Engineer: Which surface of the target does this minibinder cover? The target is a four helix bundle protein from Candidatus Peribacteria.

Target sequence: MHIRMHEKLIVWQESHKLCVWVYQLTGKFPDRERFGLITQMQRASFSVSANIAEGNRRRTTRDKIRFLNISAASLEEVHSGFFLAKDLQYISLEEFHKTDIFINRVSYLLMRFTIALKNV

Starting binder: SLIDFLFDIASDADIDTVEGLDEFFGAMKILMHKDIKKAKEKGDKKTAEKLTRIYNSLEEAYKAKRKILKKKQ

Modelled complex:
Amino acid sequence: MHIRMHEKLIVWQESHKLCVWVYQLTGKFPDRERFGLITQMQRASFSVSANIAEGNRRRTTRDKIRFLNISAASLEEVHSGFFLAKDLQYISLEEFHKTDIFINRVSYLLMRFTIALKNV
Amino acid sequence: SLIDFLFDIASDADIDTVEGLDEFFGAMKILMHKDIKKAKEKGDKKTAEKLTRIYNSLEEAYKAKRKILKKKQ
Repeated sequence: MHIRMHEKLIVWQESHKLCVWVYQLTGKFPDRERFGLITQMQRASFSVSANIAEGNRRRTTRDKIRFLNISAASLEEVHSGFFLAKDLQYISLEEFHKTDIFINRVSYLLMRFTIALKNV
Repeated sequence: SLIDFLFDIASDADIDTVEGLDEFFGAMKILMHKDIKKAKEKGDKKTAEKLTRIYNSLEEAYKAKRKILKKKQ
């Protein structure tokens, strides 16, 4: 299995779109979360796309996979934050399920890219 | 290729409509089932398990969002 240029672009693009969505959604959270959940989720969502980009710049497959694993961990952190935001009623159930689909799509794309790199 | 076509469908689908959400999930299901089957054929149990967990999570999210969208119609 070889990695297509289109697949590399897709995983970054979807992670970037997710990051934009997280910034938009956390902007609705109460001001008491400004330096708490808002900051934590925004940092984690930015880390997802940033580590994909960093992995792409790495020379070795081992380093590429290391950065993709960091992206995946950050994505789980974003996911956990959205469960909390739902339970605290900062977001609607509709917003939560849309975000849940978005996160799962990125998670699959990350996993697929990681598998492709292992098989090179 | 079929894989590129399915990615384009998933990327372009409007998941805020029932029709678009169904197109999105249908494409993702085909892609993920192919990847899971391939991992199982290679004996890569870890990869097959991880992909299956992601698929099950996506399916649950799809069903939940679809239910909300159907109520709005």

Analyst: It mainly covers a helical face where the target's Ile101, Tyr108 and Met111 lie among charged and polar residues. All structures and outcomes here are computed rather than measured, with each effect reflecting how a prediction model rates the interface.

Engineer: What do A10L and K65V do to the binder?

Analyst: Predicted affinity increases greatly, and this mutant becomes the reference, the design to build on and compare against. In binder helix 1, Ala10 only grazed target Arg105, whereas Leu10 rests against Arg105 and Leu109 and makes a backbone hydrogen bond with Arg105. In helix 3, Val65 keeps the lysine's contacts with target His97, Lys98 and Ile101. Filling a gap may help, as may removing a positive charge beside Lys98, but the effects are not separated.

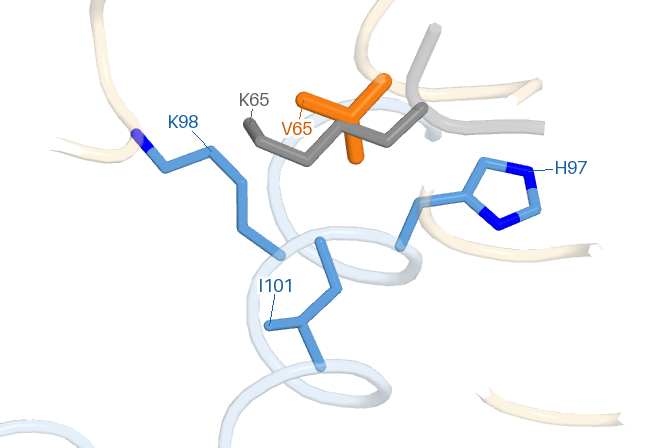
K65V beside target His97, Lys98 and Ile101, with the old side chain gray, the new one orange and target residues blue. Each close-up shows one of several predicted models, with close polar atoms joined by dashes; the description keeps to bonds found in a majority of the models.

Engineer: How about M32E with L58I?

Analyst: That mutant ranks far worse. In the reference, Met32 in helix 2 touches target Tyr108, and Leu58 in helix 3 meets target Ile101 and Asn104. The mutant has no reliable placement, so a penalty for burying charge or reshaping the leucine is only a guess.

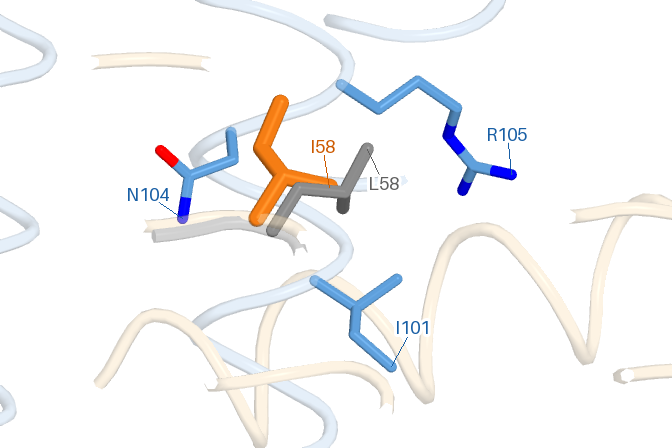
L58I overlaid on the reference pose, near target Ile101, Asn104 and Arg105.

Engineer: And L31F together with M32F?

Analyst: It is a much poorer predicted binder. Both original helix 2 residues lean on target Tyr108. The phenylalanines still do, with Phe31 also reaching target Asn104 and Arg105 and Phe32 reaching Arg112, but the binder sits differently. The rings may be too bulky for the original fit.

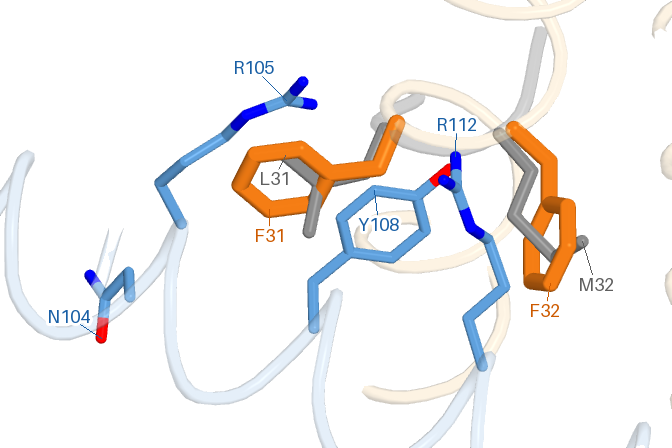
L31F and M32F with target Asn104, Arg105, Tyr108 and Arg112, the old binder overlaid on the new pose.

Engineer: What happens with L31D and T47M?

Analyst: Predicted affinity decreases sharply. Binder Leu31 normally meets target Tyr108, while Thr47 in helix 3 meets target Met111 and Ile115. The new contacts are uncertain. Aspartate is costly to shield from water, which could matter, though the longer methionine may contribute too.

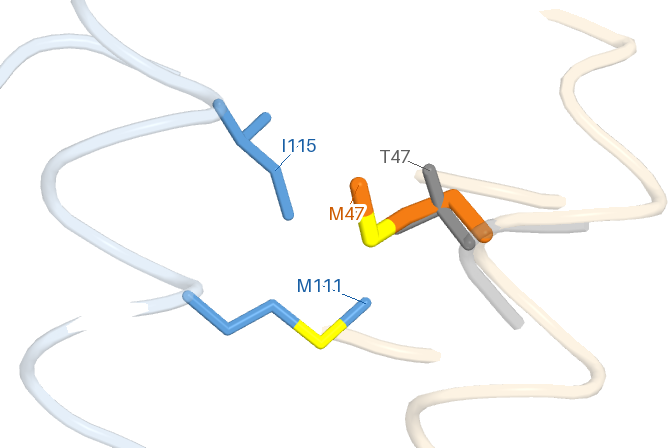
T47M overlaid on the reference pose, beside target Met111 and Ile115.

Engineer: What about F7G?

Analyst: It ranks far lower. Phe7 in binder helix 1 spreads over target Glu7, Ile10, Leu109 and Arg112. Glycine holds no lasting contact, and binder Asp4 loses its salt bridge to target Arg4. Removing the ring probably uncovers this patch, and glycine may also loosen the helix.

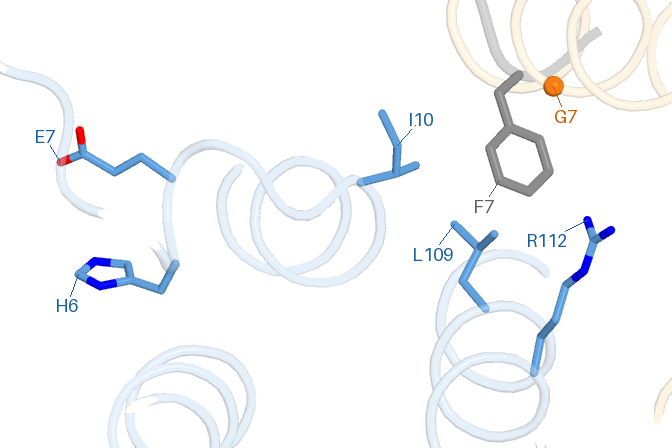
F7G among target His6, Glu7, Ile10, Leu109 and Arg112.

Engineer: How does Y62Q fare?

Analyst: It ranks much worse. Tyr62 in binder helix 3 only brushes target Ile101, yet the mutant cannot be placed with confidence. That contact does not explain the result; perhaps the tyrosine supports the binder's own fold.

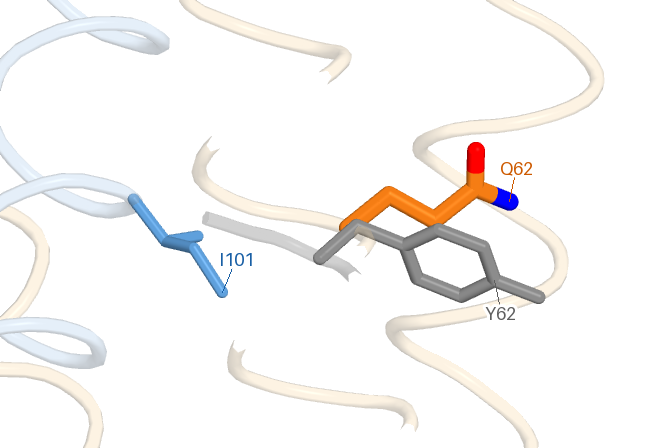
Y62Q overlaid on the reference pose, near target Ile101.

Engineer: And L51Y?

Analyst: Predicted affinity decreases greatly. Leu51 in binder helix 3 nestles against target Tyr108 and Met111, and no dependable arrangement emerges with tyrosine. Its larger, rigid ring may not fit the space.

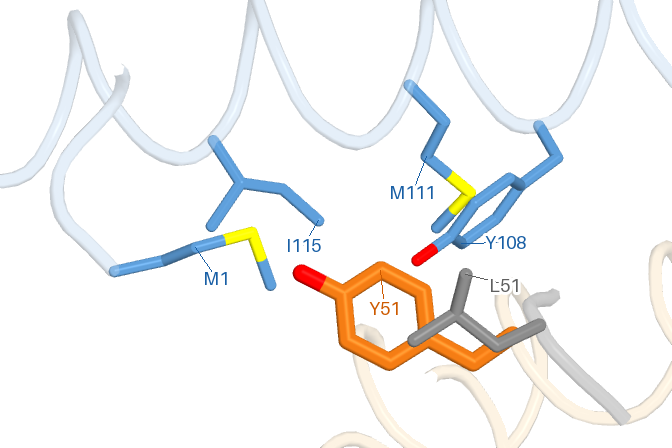
L51Y overlaid on the reference pose, with target Tyr108, Met111 and Ile115.

Engineer: What does M32F do by itself?

Analyst: It makes a far poorer predicted binder. Binder Phe32 keeps the methionine's contact with target Tyr108 and adds Arg112, but the pose again shifts. This change is thus enough for a large loss without L31F, possibly because flexible methionine fits where a ring cannot.

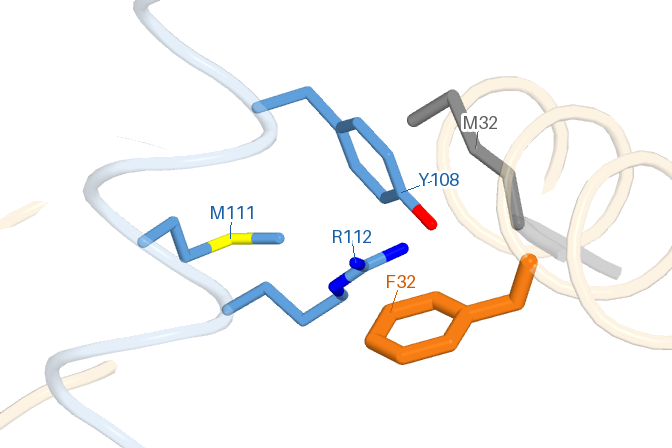
M32F beside target Tyr108, Met111 and Arg112.

Engineer: What comes of L58F with A61N?

Analyst: The mutant ranks lower. In helix 3, Phe58 keeps the leucine's contacts and adds target Arg105. Binder Ala61 touched target Asp100 and Ile101; Asn61 also hydrogen bonds to His97 and Asp100. Binder Ser57 gains a hydrogen bond to Asp100, while Leu10 stops resting against Arg105. The ring's bulk may outweigh the new bonds, but neither change is isolated.

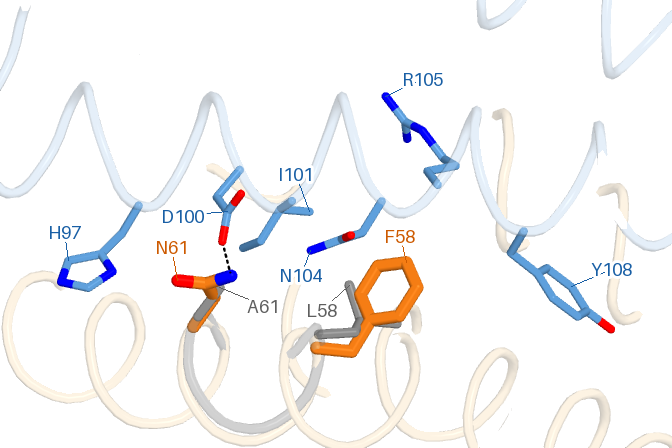
A61N and L58F with target His97, Asp100, Ile101, Asn104 and Arg105.

Engineer: How about F7R?

Analyst: It ranks far worse. The broad contact of binder Phe7 shrinks to a glancing touch on target Ile10. Arginine plausibly suits neither the nonpolar part of this patch nor the positive charge of target Arg112.

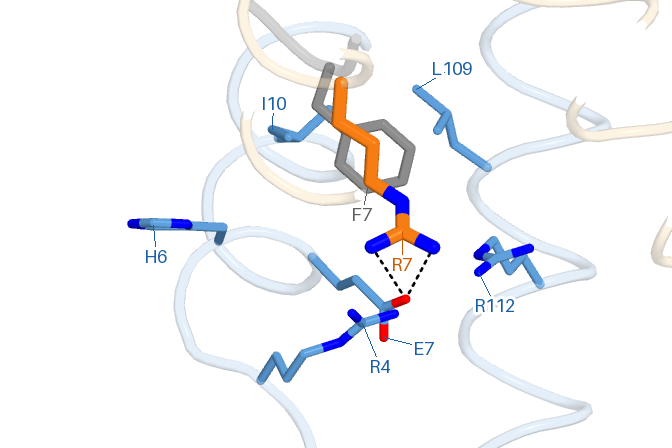
F7R among target Glu7, Ile10, Leu109 and Arg112.

Engineer: And D4Q?

Analyst: Predicted affinity decreases. Asp4 in binder helix 1 forms a salt bridge with target Arg4 and touches His6. Gln4 stays against His6 and hydrogen bonds to it, but the bridge goes, as does binder Leu10's packing against target Arg105. A neutral hydrogen bond seems not to replace the charge pair.

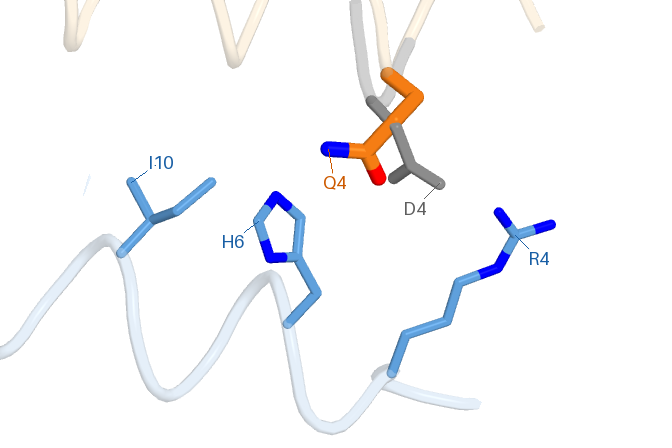
D4Q near target Arg4, His6 and Ile10.

Engineer: What do F7E and S11I do together?

Analyst: Predicted affinity is about unchanged, and the reference stays. Binder Glu7 trades the ring's packing for a salt bridge with target Arg112. Along helix 1, Ile11 replaces serine's hydrogen bonds to target Glu14 and Lys17 with packing against target Ile10 and Glu14. Binder Lys42 gains a hydrogen bond to target Asn119, and binder Leu10 loses its backbone bond with Arg105. The gains may offset the missing ring, though neither change can be credited alone.

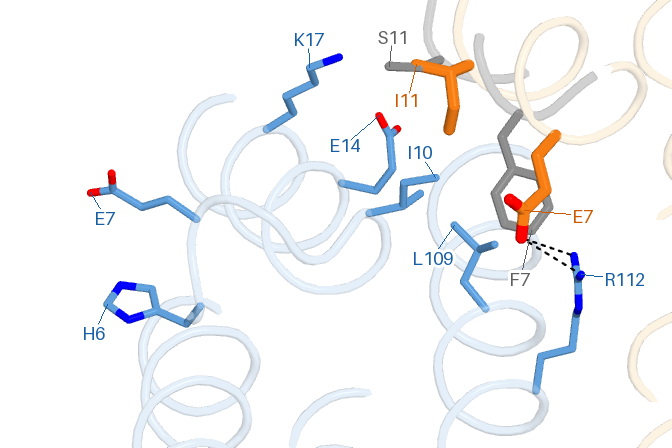
F7E and S11I with target Ile10, Glu14, Lys17 and Arg112.

Engineer: What about D35R with A64V?

Analyst: That is a much poorer predicted binder. Asp35 in binder helix 2 lies against target Tyr108, hydrogen bonds to it and pairs with Arg112; Ala64 in helix 3 touches target His97. The mutant's position is uncertain. Repulsion from Arg112 is a plausible cause, with valine's share unknown.

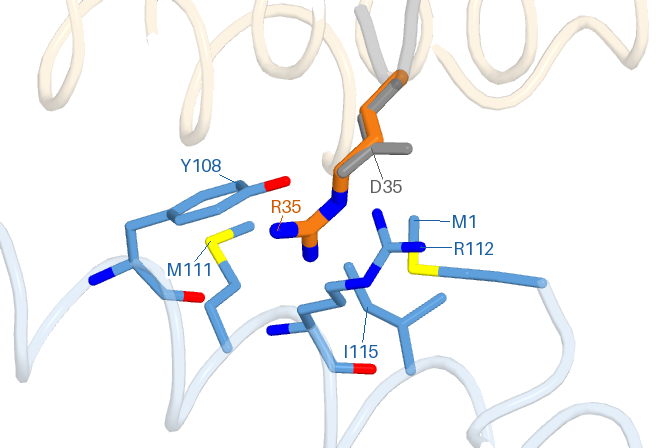
D35R overlaid on the reference pose, near target Tyr108, Met111 and Arg112.

Engineer: How does A61S fare?

Analyst: It ranks better and becomes the reference. Binder Ser61 keeps alanine's contacts with target Asp100 and Ile101, adds His97, and hydrogen bonds to His97 and Asp100. Binder Ser57 also bonds to Asp100, although Leu10's packing against target Arg105 is lost. A small hydroxyl seems to satisfy these polar neighbors without crowding them. Asn61 made similar bonds, which casts suspicion on L58F in that earlier pair.

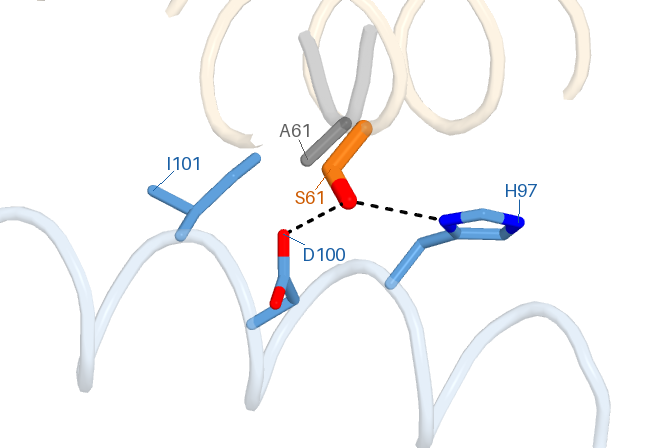
A61S beside target His97, Asp100 and Ile101.

Engineer: And L51D?

Analyst: Predicted affinity decreases steeply. Binder Leu51 sat against target Tyr108 and Met111, and the aspartate mutant finds no trustworthy placement. Together with L51Y, this suggests the site needs both nonpolar character and moderate size.

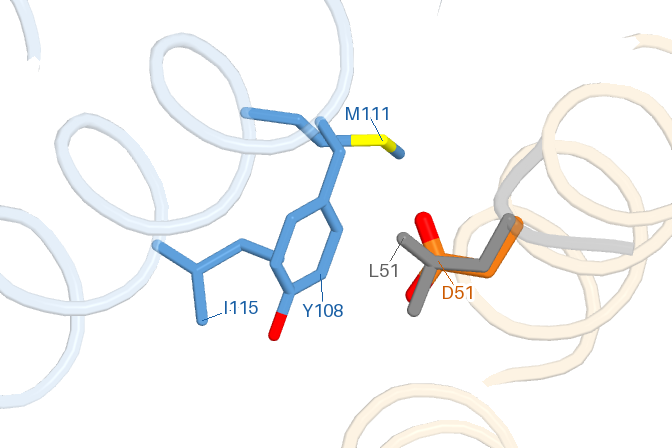
L51D overlaid on the reference pose, with target Tyr108, Met111 and Ile115.

Engineer: What happens with F24M and D35L?

Analyst: The mutant ranks far lower. Phe24 in binder helix 2 covers target Ile101 and Arg105, and leucine cannot reproduce binder Asp35's polar bonds to target Tyr108 and Arg112. Either change could be responsible, and the predicted complex is too uncertain to show new contacts.

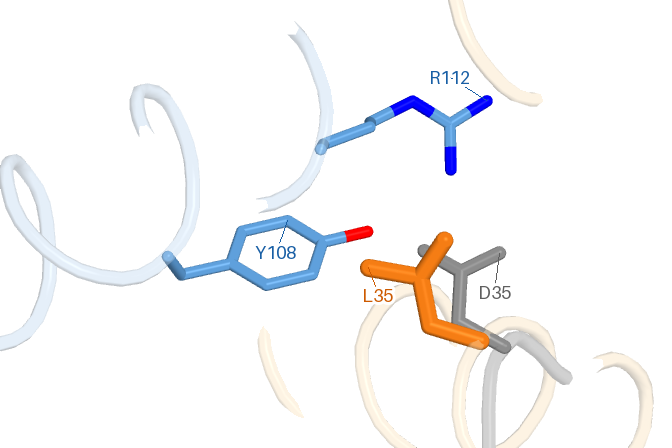
D35L overlaid on the reference pose, beside target Tyr108 and Arg112.

Engineer: What does D35R do alone?

Analyst: It ranks far worse, so the loss does not require A64V. Again there is no reliable pose. The likely reason is that binder Asp35's links to target Tyr108 and Arg112 give way to a long, positive side chain facing another arginine.

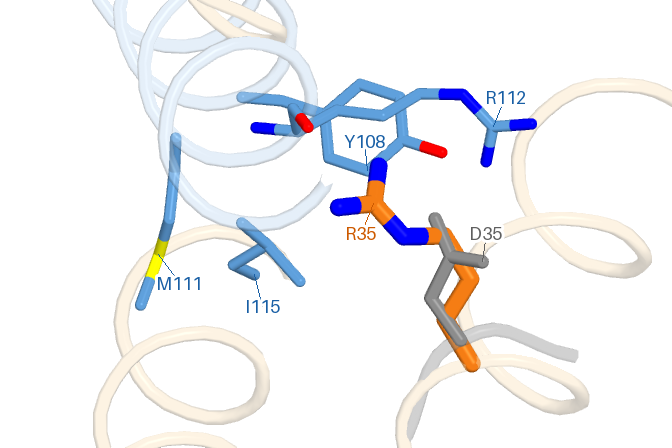
D35R overlaid on the reference pose, among target Tyr108, Met111, Arg112 and Ile115.

Engineer: How about L58Y?

Analyst: It is a far poorer predicted binder. Like leucine, binder Tyr58 meets target Ile101 and Asn104, but contacts shift elsewhere. Binder Asp8 loses its hydrogen bond to target His6, binder Thr47 leaves target Met111, and binder Ile54 moves from target Ser107 to Met111. Binder Leu31 gains a backbone hydrogen bond with target Tyr108. The larger ring may disturb the fit across the interface.

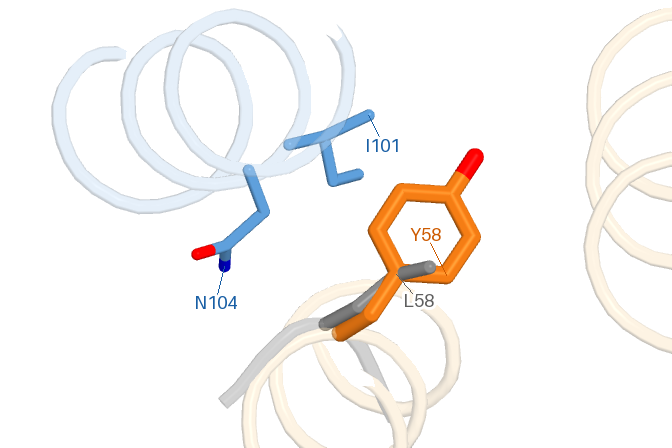
L58Y beside target Ile101 and Asn104.

Engineer: And L31I with K72E?

Analyst: Predicted affinity decreases greatly. Binder Ile31 still touches target Tyr108, but near the end of helix 3, Lys72's salt bridge with target Glu94 gives way to neighboring negative charges. Binder Asp8 and Thr47 also lose their respective contacts with target His6 and Met111. Repulsion is a reasonable explanation, though isoleucine's different branching may matter too.

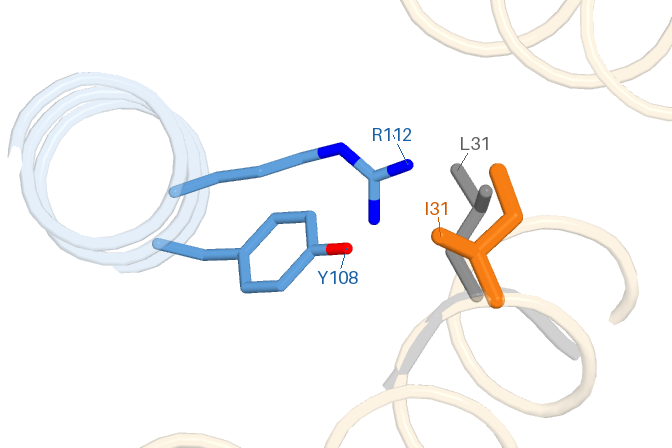
L31I near target Tyr108 and Arg112.

Engineer: Which design ranks highest overall?

Analyst: The one carrying A10L, K65V and A61S. It ranks far better than the start, and its interface is predicted with confidence.

Final binder: SLIDFLFDILSDADIDTVEGLDEFFGAMKILMHKDIKKAKEKGDKKTAEKLTRIYNSLEESYKAVRKILKKKQ

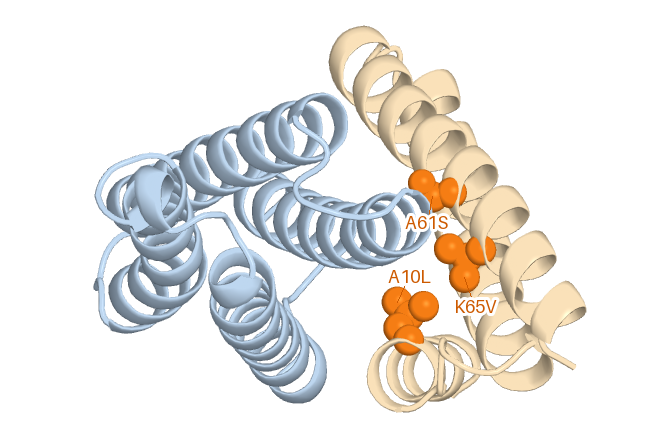
The whole final complex, with the target pale blue, the binder pale orange and side chains that differ from the start as orange spheres.

Engineer: What does this target want from a binder?

Analyst: The predictions favor nonpolar side chains of moderate size at the center: binder Leu31, Met32 and Leu51 around target Tyr108, and binder Leu58 against target Ile101 and Asn104. On helix 1 they favor Phe7, whose loss is tolerated only in the F7E and S11I pair. Nonpolar Leu10 and Val65 are supported as a combination.

Around that core, they favor matched polar partners: acidic binder Asp35 and Asp4 facing target Arg112 and Arg4, and a small hydroxyl at binder position 61 for target His97 and Asp100. Binder Lys72 opposite target Glu94 fits the pattern, though its evidence, like that for Leu31, comes only from paired changes.

They disfavor aromatic rings at binder positions 32, 51 and 58, aspartate at 51, arginine at 7 or 35, glycine at 7, and glutamine in place of Tyr62, even though that tyrosine hardly meets the target.